The target is a "sensors of blue-light using FAD" protein from Erythrobacteraceae.

Target sequence: MERLIYTSTAAENLSSPDVFAIVAQSERNNSASGIGGFLIHSGGRFLQLLEGPALRLEALMAEIEADARHHGVEVIYRAPAEETWFPDWDMKPLISFSGTPGLEELREVLAEKDPSGEIMGHVLSFLEGPAPR

Starting antibody Fv, numbered sequentially along each chain: VH: EVQLVESGGGLVQPGGSLRLSCAASGFTFSSYSMHWVRQAPGKGLEWVASIWVRYSITYYADSVKGRFTISADTSKNTAYLQMNSLRAEDTAVYYCARLDFTSGKVLGFDYWGQGTLVTVSS VL: DIQMTQSPSSLSASVGDRVTITCRASQSVSNDLAWYQQKPGKAPKLLIYSDTTLQSGVPSRFSGSRSGTDFTLTISSLQPEDFATYYCQQLFQIPATFGEGTKVEIK

Here is the predicted structure of the unmutated complex.
């Protein structure tokens, strides 16, 4: 089992319906592959945490990298996972078009599962970073 | 046409080192993971190591962890296996292979090289 | 690590015979199982992936099936070119372990 975070830049002219379509497709794909995690959309950028079998993550990431609805895919975190942290989250959407998305549920899970705060640190750094312009 | 060509095998004493190369052509090298599989004389296949080329993420079998290092050079479309502290049980034909996948689904090793022989003997 | 127990270790068969090779995983590997054919002095060749799907160019006499953690490769009518060693491999977890192999011989 592995846990991985990537970030990317949304393609120009993505509408709100386009973003929700991306989320729905991600949820279906992750469920079919036995992969869990969450997806954040904020400021024209994506951050996604994925956890699952290493080779399935490689296969899913190849599809993610080829998706024209974003670019600049960068893996910013990877570690072995001894257990799943998000067994009930095939893909949890955390979305905001006008500000910071609500993180209360994520904070609760991570406070128990990642007491070092490493994952939340990546999330907060992503949300505080300026959009590329 | 997809091709994988291994090189660098040979005779080496126990405790010695060798570096194997796997030259790839006919596909976008950085989009795949590359795997090393070995086969001792008269024995079955044993998975050894892999590299997810794009991100340089590596995995190792416990039998080689700490002794072998897999790497890739995307400018040369070549994967490498640095083998240190070699033992007699490392004697095998070493194959490189490409992992095939689609839409988040793992398929199998669809292309293999012809193998390179490593003999560890005093 | 996931152990792949393959049986039989060898078998003798005649052209035209139905041949069945089994592979048992020590735990669930979902549908991440592949079958390979290897002839002496050659690299393995992918036959079947995802338990049951034939690789392009593989004859339809080859088939795969699954029951829980038990996987089966079947050759419905053995041909002279099918005398080889066959391996299963799980691709669900690292290390991506192989079965021990089944040698199919003429007789």

Every structure and outcome here is a computed view of the interface, not a laboratory measurement.

Q: What does light Ser30→Asp, in CDR-L1, do to the starting design?

A: Predicted binding is improved. The serine hydrogen-bonds to target Arg56, whereas the aspartate lies against that arginine and forms a salt bridge with it. The gain probably comes from giving a positive side chain a negative partner in place of a neutral one. This mutant becomes the parent, the design on which further mutations are made and against which they are judged.

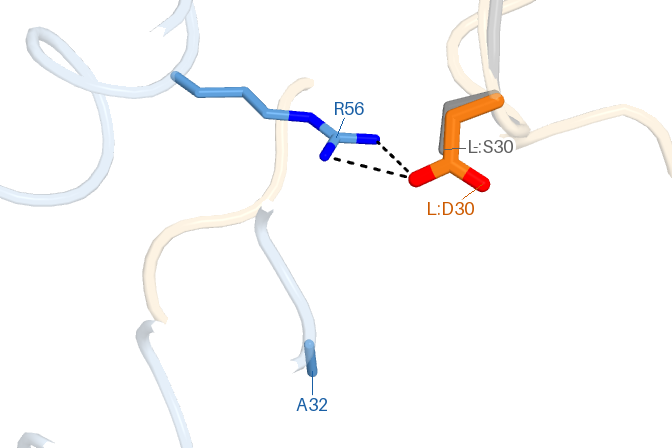
Light Ser30→Asp near target Ala32 and Arg56, with the old side chain gray, the new one orange and target residues blue. Dashes in these pictures mark polar contacts in a single prediction; the text follows the consensus of the predictions, so the two can differ.

Q: How does light Ile94→Leu, in CDR-L3, compare with the parent?

A: Predicted binding is essentially unchanged. Both isomers make hydrophobic contact with target Leu55, which seems indifferent to where the side chain branches. The parent keeps isoleucine.

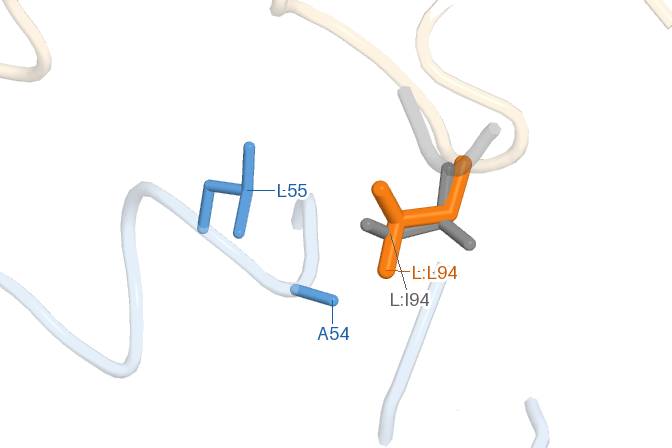
Light Ile94→Leu beside target Ala54 and Leu55.

Q: Light Asn31→Leu swaps an amide for a hydrocarbon in CDR-L1. What follows?

A: Predicted binding is reduced. Either residue only grazes target Arg56, and the mutant even gains a backbone hydrogen bond from heavy Gly104 to target Glu63, so the contacts do not explain the loss. A polar residue may better suit this spot between two aspartates. Asparagine stays.

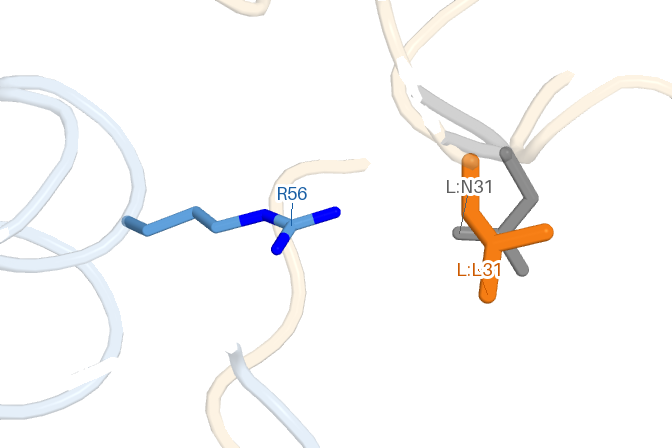
Light Asn31→Leu with target Arg56.

Q: What happens with heavy Tyr55→His, in CDR-H2?

A: The mutation leaves predicted binding about the same. Tyrosine rests against target Met61, Glu65 and Val75 and hydrogen-bonds to Glu65. The smaller histidine retains the hydrogen bond and the Val75 contact, while heavy Gly104 gains a backbone hydrogen bond to target Glu63. Together these may make up for the lost packing. The parent keeps tyrosine.

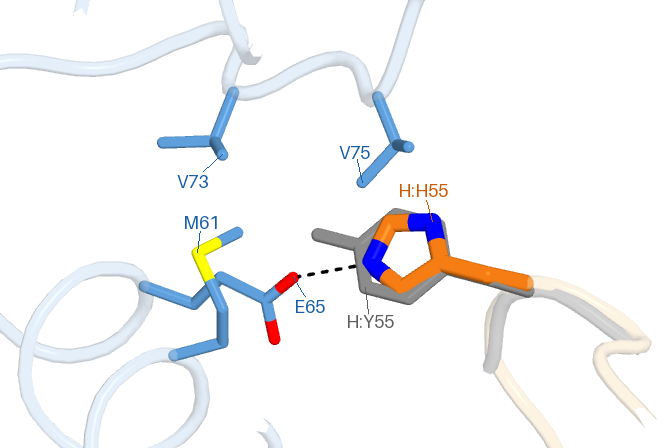
Heavy Tyr55→His among target Met61, Glu65, Val73 and Val75.

Q: Heavy Ser103→Gly removes a side chain from CDR-H3. What is the effect?

A: Predicted binding improves. Position 103 only brushes target Glu63 before and after, but nearby heavy Phe101 now reaches target Glu58. Glycine allows backbone angles that other residues disfavor, so it may let the loop settle more comfortably against the target helix. This mutant is the new parent.

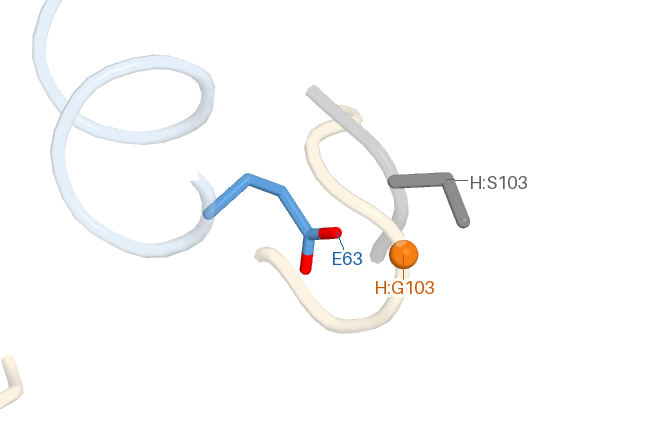
Heavy Ser103→Gly near target Glu63.

Q: How does light Asp32→Asn, in CDR-L1, fare?

A: It reduces predicted binding. The aspartate's salt bridge to target Arg56 gives way to a hydrogen bond from a neutral amide. Because the two side chains are nearly the same shape, the missing charge is the likely cause, even with light Asp30 still present. Aspartate is retained.

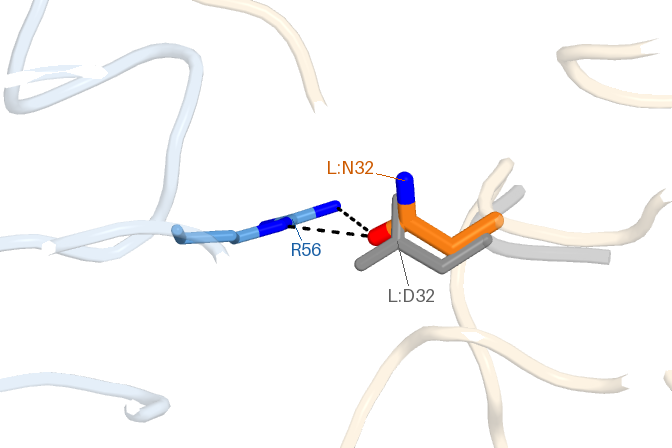
Light Asp32→Asn beside target Arg56.

Q: What comes of heavy Phe101→Val + light Phe92→Tyr, in CDR-H3 and CDR-L3?

A: Together they improve predicted binding. Heavy Phe101 spans target Glu58, Ala59 and Ala62, while the compact valine touches only Ala59. Light Tyr92 meets target Pro53 and Arg56 just as phenylalanine does, and heavy Tyr55 picks up packing against target Glu65. A smaller residue may fit more easily against the helix, though this mutant alone cannot assign the credit. Both mutations pass into the parent.

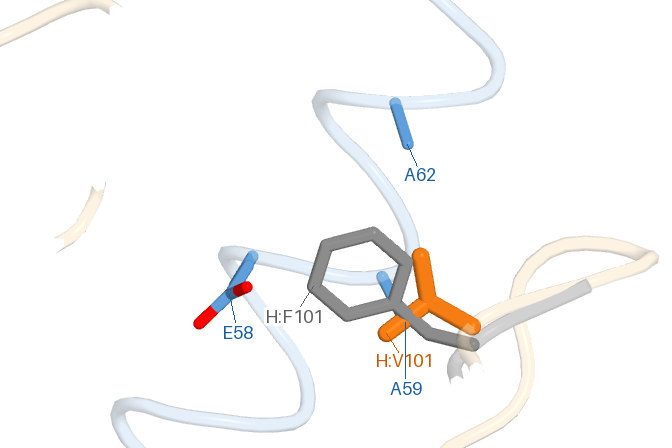
Heavy Phe101→Val with target Glu58, Ala59 and Ala62.

Q: Where does heavy Met34→Ile, in CDR-H1, leave the design?

A: Predicted binding is effectively unchanged. Neither residue holds a lasting contact with the target. This position usually points into the antibody's core, where one hydrophobic residue can plausibly stand in for another. Methionine remains.

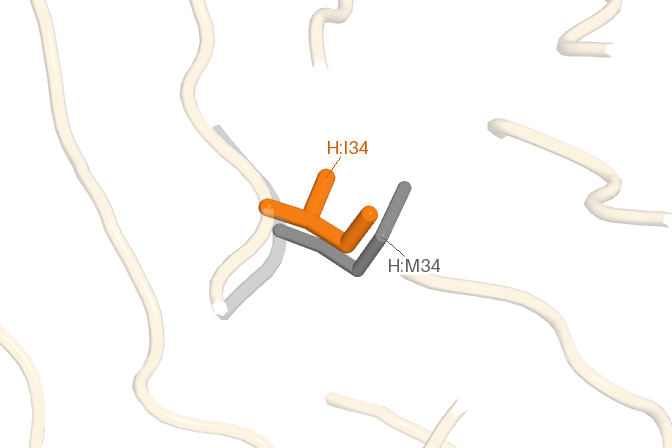
Heavy Met34→Ile, with no target residue near enough to draw.

Q: What is the result of heavy Tyr32→Glu + heavy Ser33→Thr, both in CDR-H1?

A: The pair reduces predicted binding. Heavy Tyr32 skims target Glu58, and its replacement has no stable contact. Heavy Ser33 holds Glu58 through both backbone and side-chain hydrogen bonds, but threonine loses the backbone bond. Heavy Tyr55 also loses contact with target Met61. The new acid may repel Glu58, or threonine's methyl group may disturb the local geometry; the effects cannot be separated here. Neither mutation is kept.

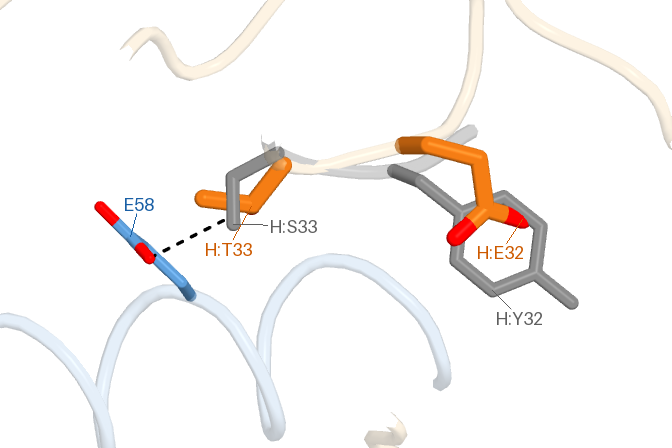
Heavy Tyr32→Glu + heavy Ser33→Thr near target Glu58.

Q: How does light Ile94→Leu behave in the current parent?

A: Predicted binding is again about the same. Leucine takes over the contact with target Leu55, so the intervening mutations seem to have created no preference between the isomers. Isoleucine stays.

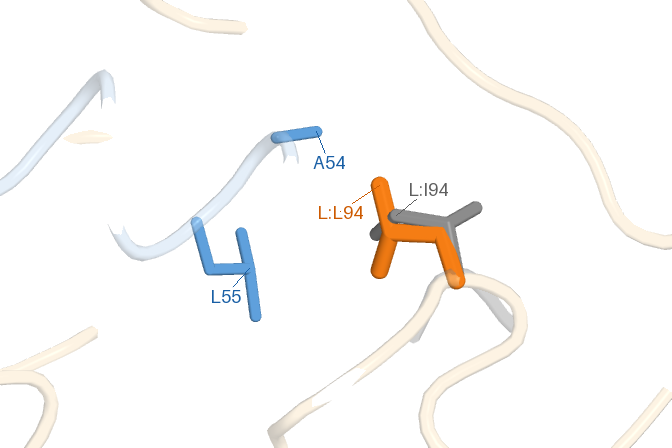
Light Ile94→Leu with target Ala54 and Leu55.

Q: What about heavy Thr102→Ser + light Ile94→Leu?

A: There is no appreciable change in predicted binding. Heavy position 102, in CDR-H3, makes no persistent target contact with either residue, and light position 94 still meets target Leu55. The threonine's methyl group appears dispensable. The parent stands.

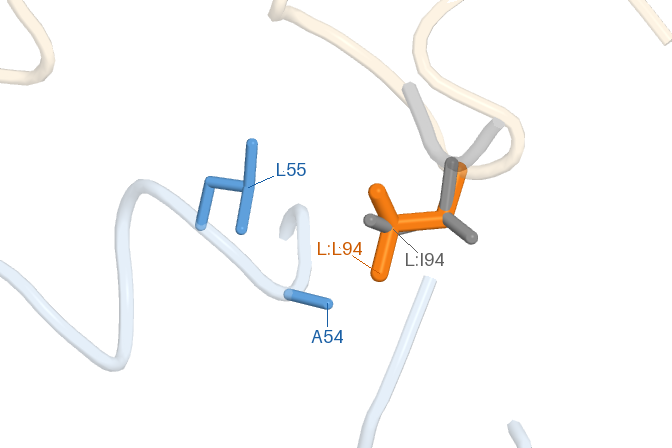
Light Ile94→Leu, from the double mutant, near target Ala54 and Leu55.

Q: Light Gln93→Leu makes CDR-L3 more hydrophobic. How does the mutant do?

A: Its predicted binding is essentially unchanged. Glutamine has no steady partner on the target, and leucine makes only glancing contact with target Met1 and Pro53, apparently too little to matter. Glutamine is kept.

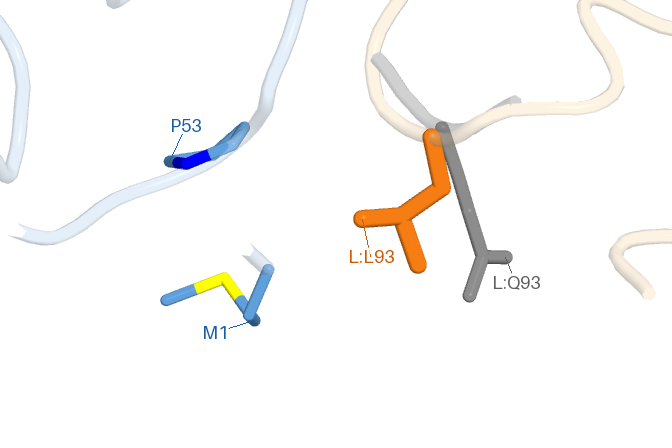
Light Gln93→Leu beside target Met1 and Pro53.

Q: Light Tyr92→Phe restores the starting residue in CDR-L3. What happens?

A: Predicted binding stays about level. Both rings lie against target Pro53 and Arg56, so the hydroxyl seems to add little. Since this mutant retains heavy Val101, it also points to heavy Phe101→Val as the main source of that earlier pair's gain. The parent keeps light Tyr92.

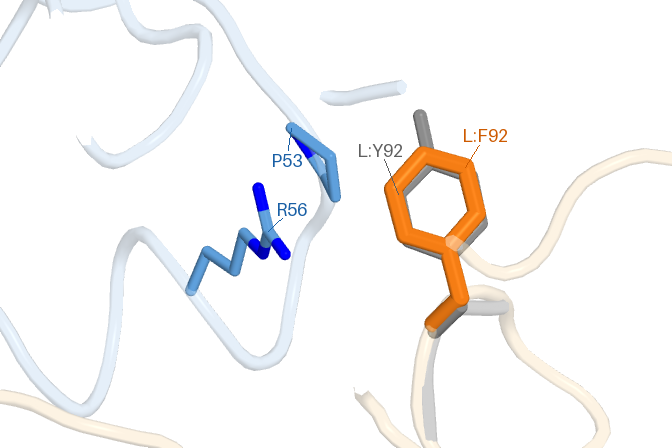
Light Tyr92→Phe with target Pro53 and Arg56.

Q: What does light Gln93→Leu + light Ile94→Leu do?

A: The combination leaves predicted binding about unchanged. Light Leu93 now sits against target Met1 and Pro53, which glutamine does not, and light Leu94 maintains the contact with target Leu55. The extra packing brings no evident benefit, perhaps because a chain terminus tends to be mobile. Neither mutation is adopted.

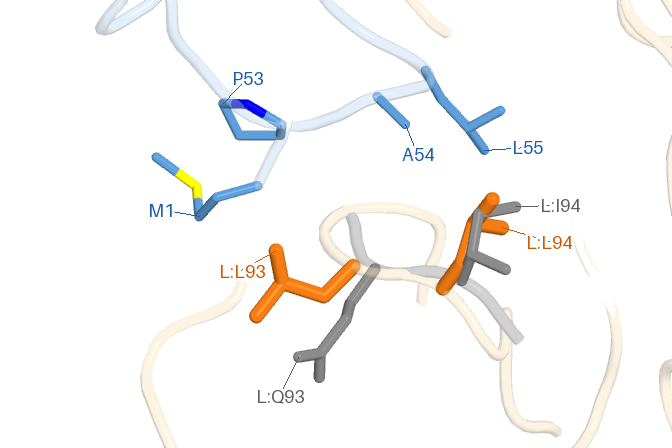
Light Gln93→Leu + light Ile94→Leu among target Met1, Pro53, Ala54 and Leu55.

Q: Heavy Gly103→Arg + heavy Gly104→Tyr adds side chains to CDR-H3. What is the outcome?

A: Predicted binding is reduced. The arginine lies against target Glu63, which glycine only brushes, but forms no salt bridge. At heavy position 104, the backbone hydrogen bond moves from target Glu63 to target Ser33, and the tyrosine contacts target Asn29. Despite the new contacts, the bulk may force the loop out of a shape that glycine permits, and either mutation could be responsible. Both glycines stay.

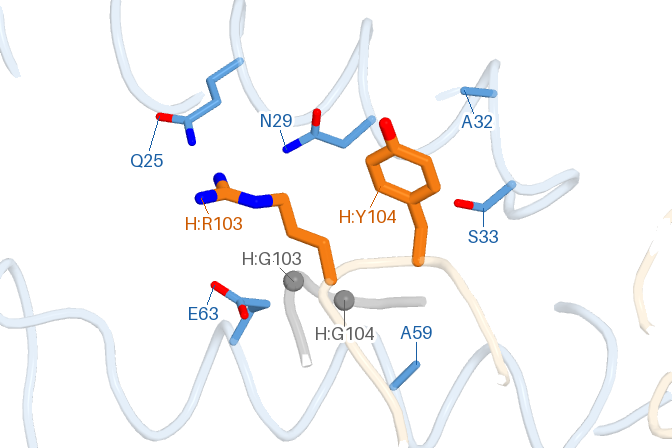
Heavy Gly103→Arg + heavy Gly104→Tyr with target Gln25, Asn29, Ala32, Ser33, Ala59 and Glu63.

Q: How does light Asp51→Ala + light Ile94→Leu compare with the parent?

A: Predicted binding is much the same. Light position 51, in CDR-L2, does not consistently reach the target as either residue, and position 94 keeps its contact with target Leu55. Unlike light Asp32, this aspartate has no target partner, which probably explains why its charge can go. The parent is retained.

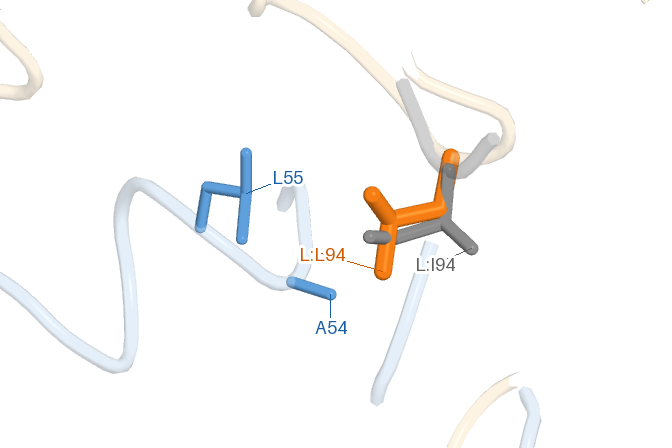
Light Ile94→Leu, from this pair, beside target Ala54 and Leu55.

Q: What follows from heavy Tyr55→Leu + light Leu91→Trp, in CDR-H2 and CDR-L3?

A: Predicted binding is greatly reduced. In the parent, heavy Tyr55 touches target Met61, Glu65 and Val75 and hydrogen-bonds to Glu65, while light Leu91 meets target Leu55. The mutant cannot be placed reliably on the target, so its contacts are unknown. Leucine cannot supply the tyrosine's side-chain hydrogen bond, and tryptophan may overcrowd the space around Leu55, but neither cause is isolated. Both mutations are dropped.

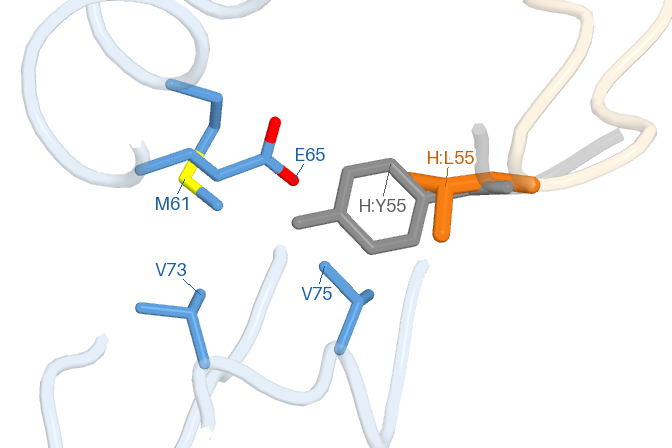
Heavy Tyr55→Leu with target Met61, Glu65, Val73 and Val75.

The best design overall carries heavy Phe101→Val + heavy Ser103→Gly + light Ser30→Asp + light Phe92→Tyr. Its predicted binding is greatly improved over the start, and its interface is modelled with confidence.

Final sequences: VH: EVQLVESGGGLVQPGGSLRLSCAASGFTFSSYSMHWVRQAPGKGLEWVASIWVRYSITYYADSVKGRFTISADTSKNTAYLQMNSLRAEDTAVYYCARLDVTGGKVLGFDYWGQGTLVTVSS VL: DIQMTQSPSSLSASVGDRVTITCRASQSVDNDLAWYQQKPGKAPKLLIYSDTTLQSGVPSRFSGSRSGTDFTLTISSLQPEDFATYYCQQLYQIPATFGEGTKVEIK

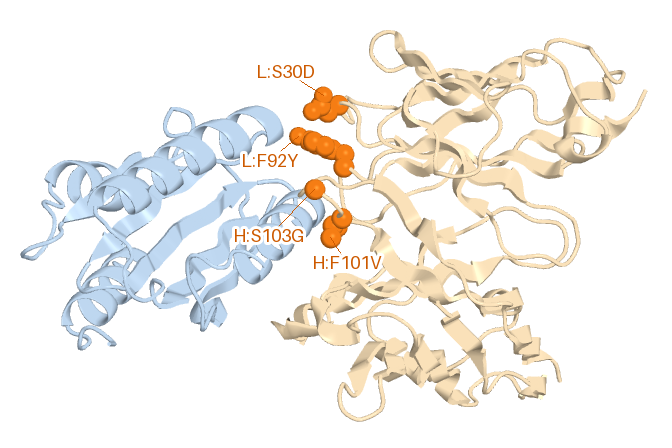
The final complex, with the target pale blue, the binder pale orange and side chains that differ from the start as orange spheres.

The predictions favor a binder that matches the target helix running from Ala54 to Glu65. At one end, target Arg56 prefers acidic partners: aspartate does better than serine at light 30 and better than asparagine at light 32. Neighboring target Leu55 is surrounded by the aliphatic side chains of heavy Leu99, heavy Val106, light Leu91 and light Ile94, with leucine serving equally at the last of these. An aromatic ring at light 92, either phenylalanine or tyrosine, covers target Pro53 and Arg56.

Farther along, the modelled interface gives the target's acids polar partners: heavy Ser33 for Glu58, the heavy Gly104 backbone for Glu63, and heavy Arg54 plus a hydrogen-bonding ring at heavy 55, tyrosine or histidine, for Glu65. Heavy Trp52, Ile57 and Tyr59 add packing, though no mutant tests them. In CDR-H3, the predictions favor small residues, with valine at heavy 101 and glycine at heavy 103.

They disfavor neutralizing light Asp32 or putting leucine at light 31. They also disfavor, as pairs, glutamate and threonine at heavy 32 and 33, bulky residues at heavy 103 and 104, and above all leucine at heavy 55 with tryptophan at light 91. Extra hydrophobic contact at light 93 earns no predicted gain, suggesting that matched charge and an easy loop fit matter more to this target than added contact alone.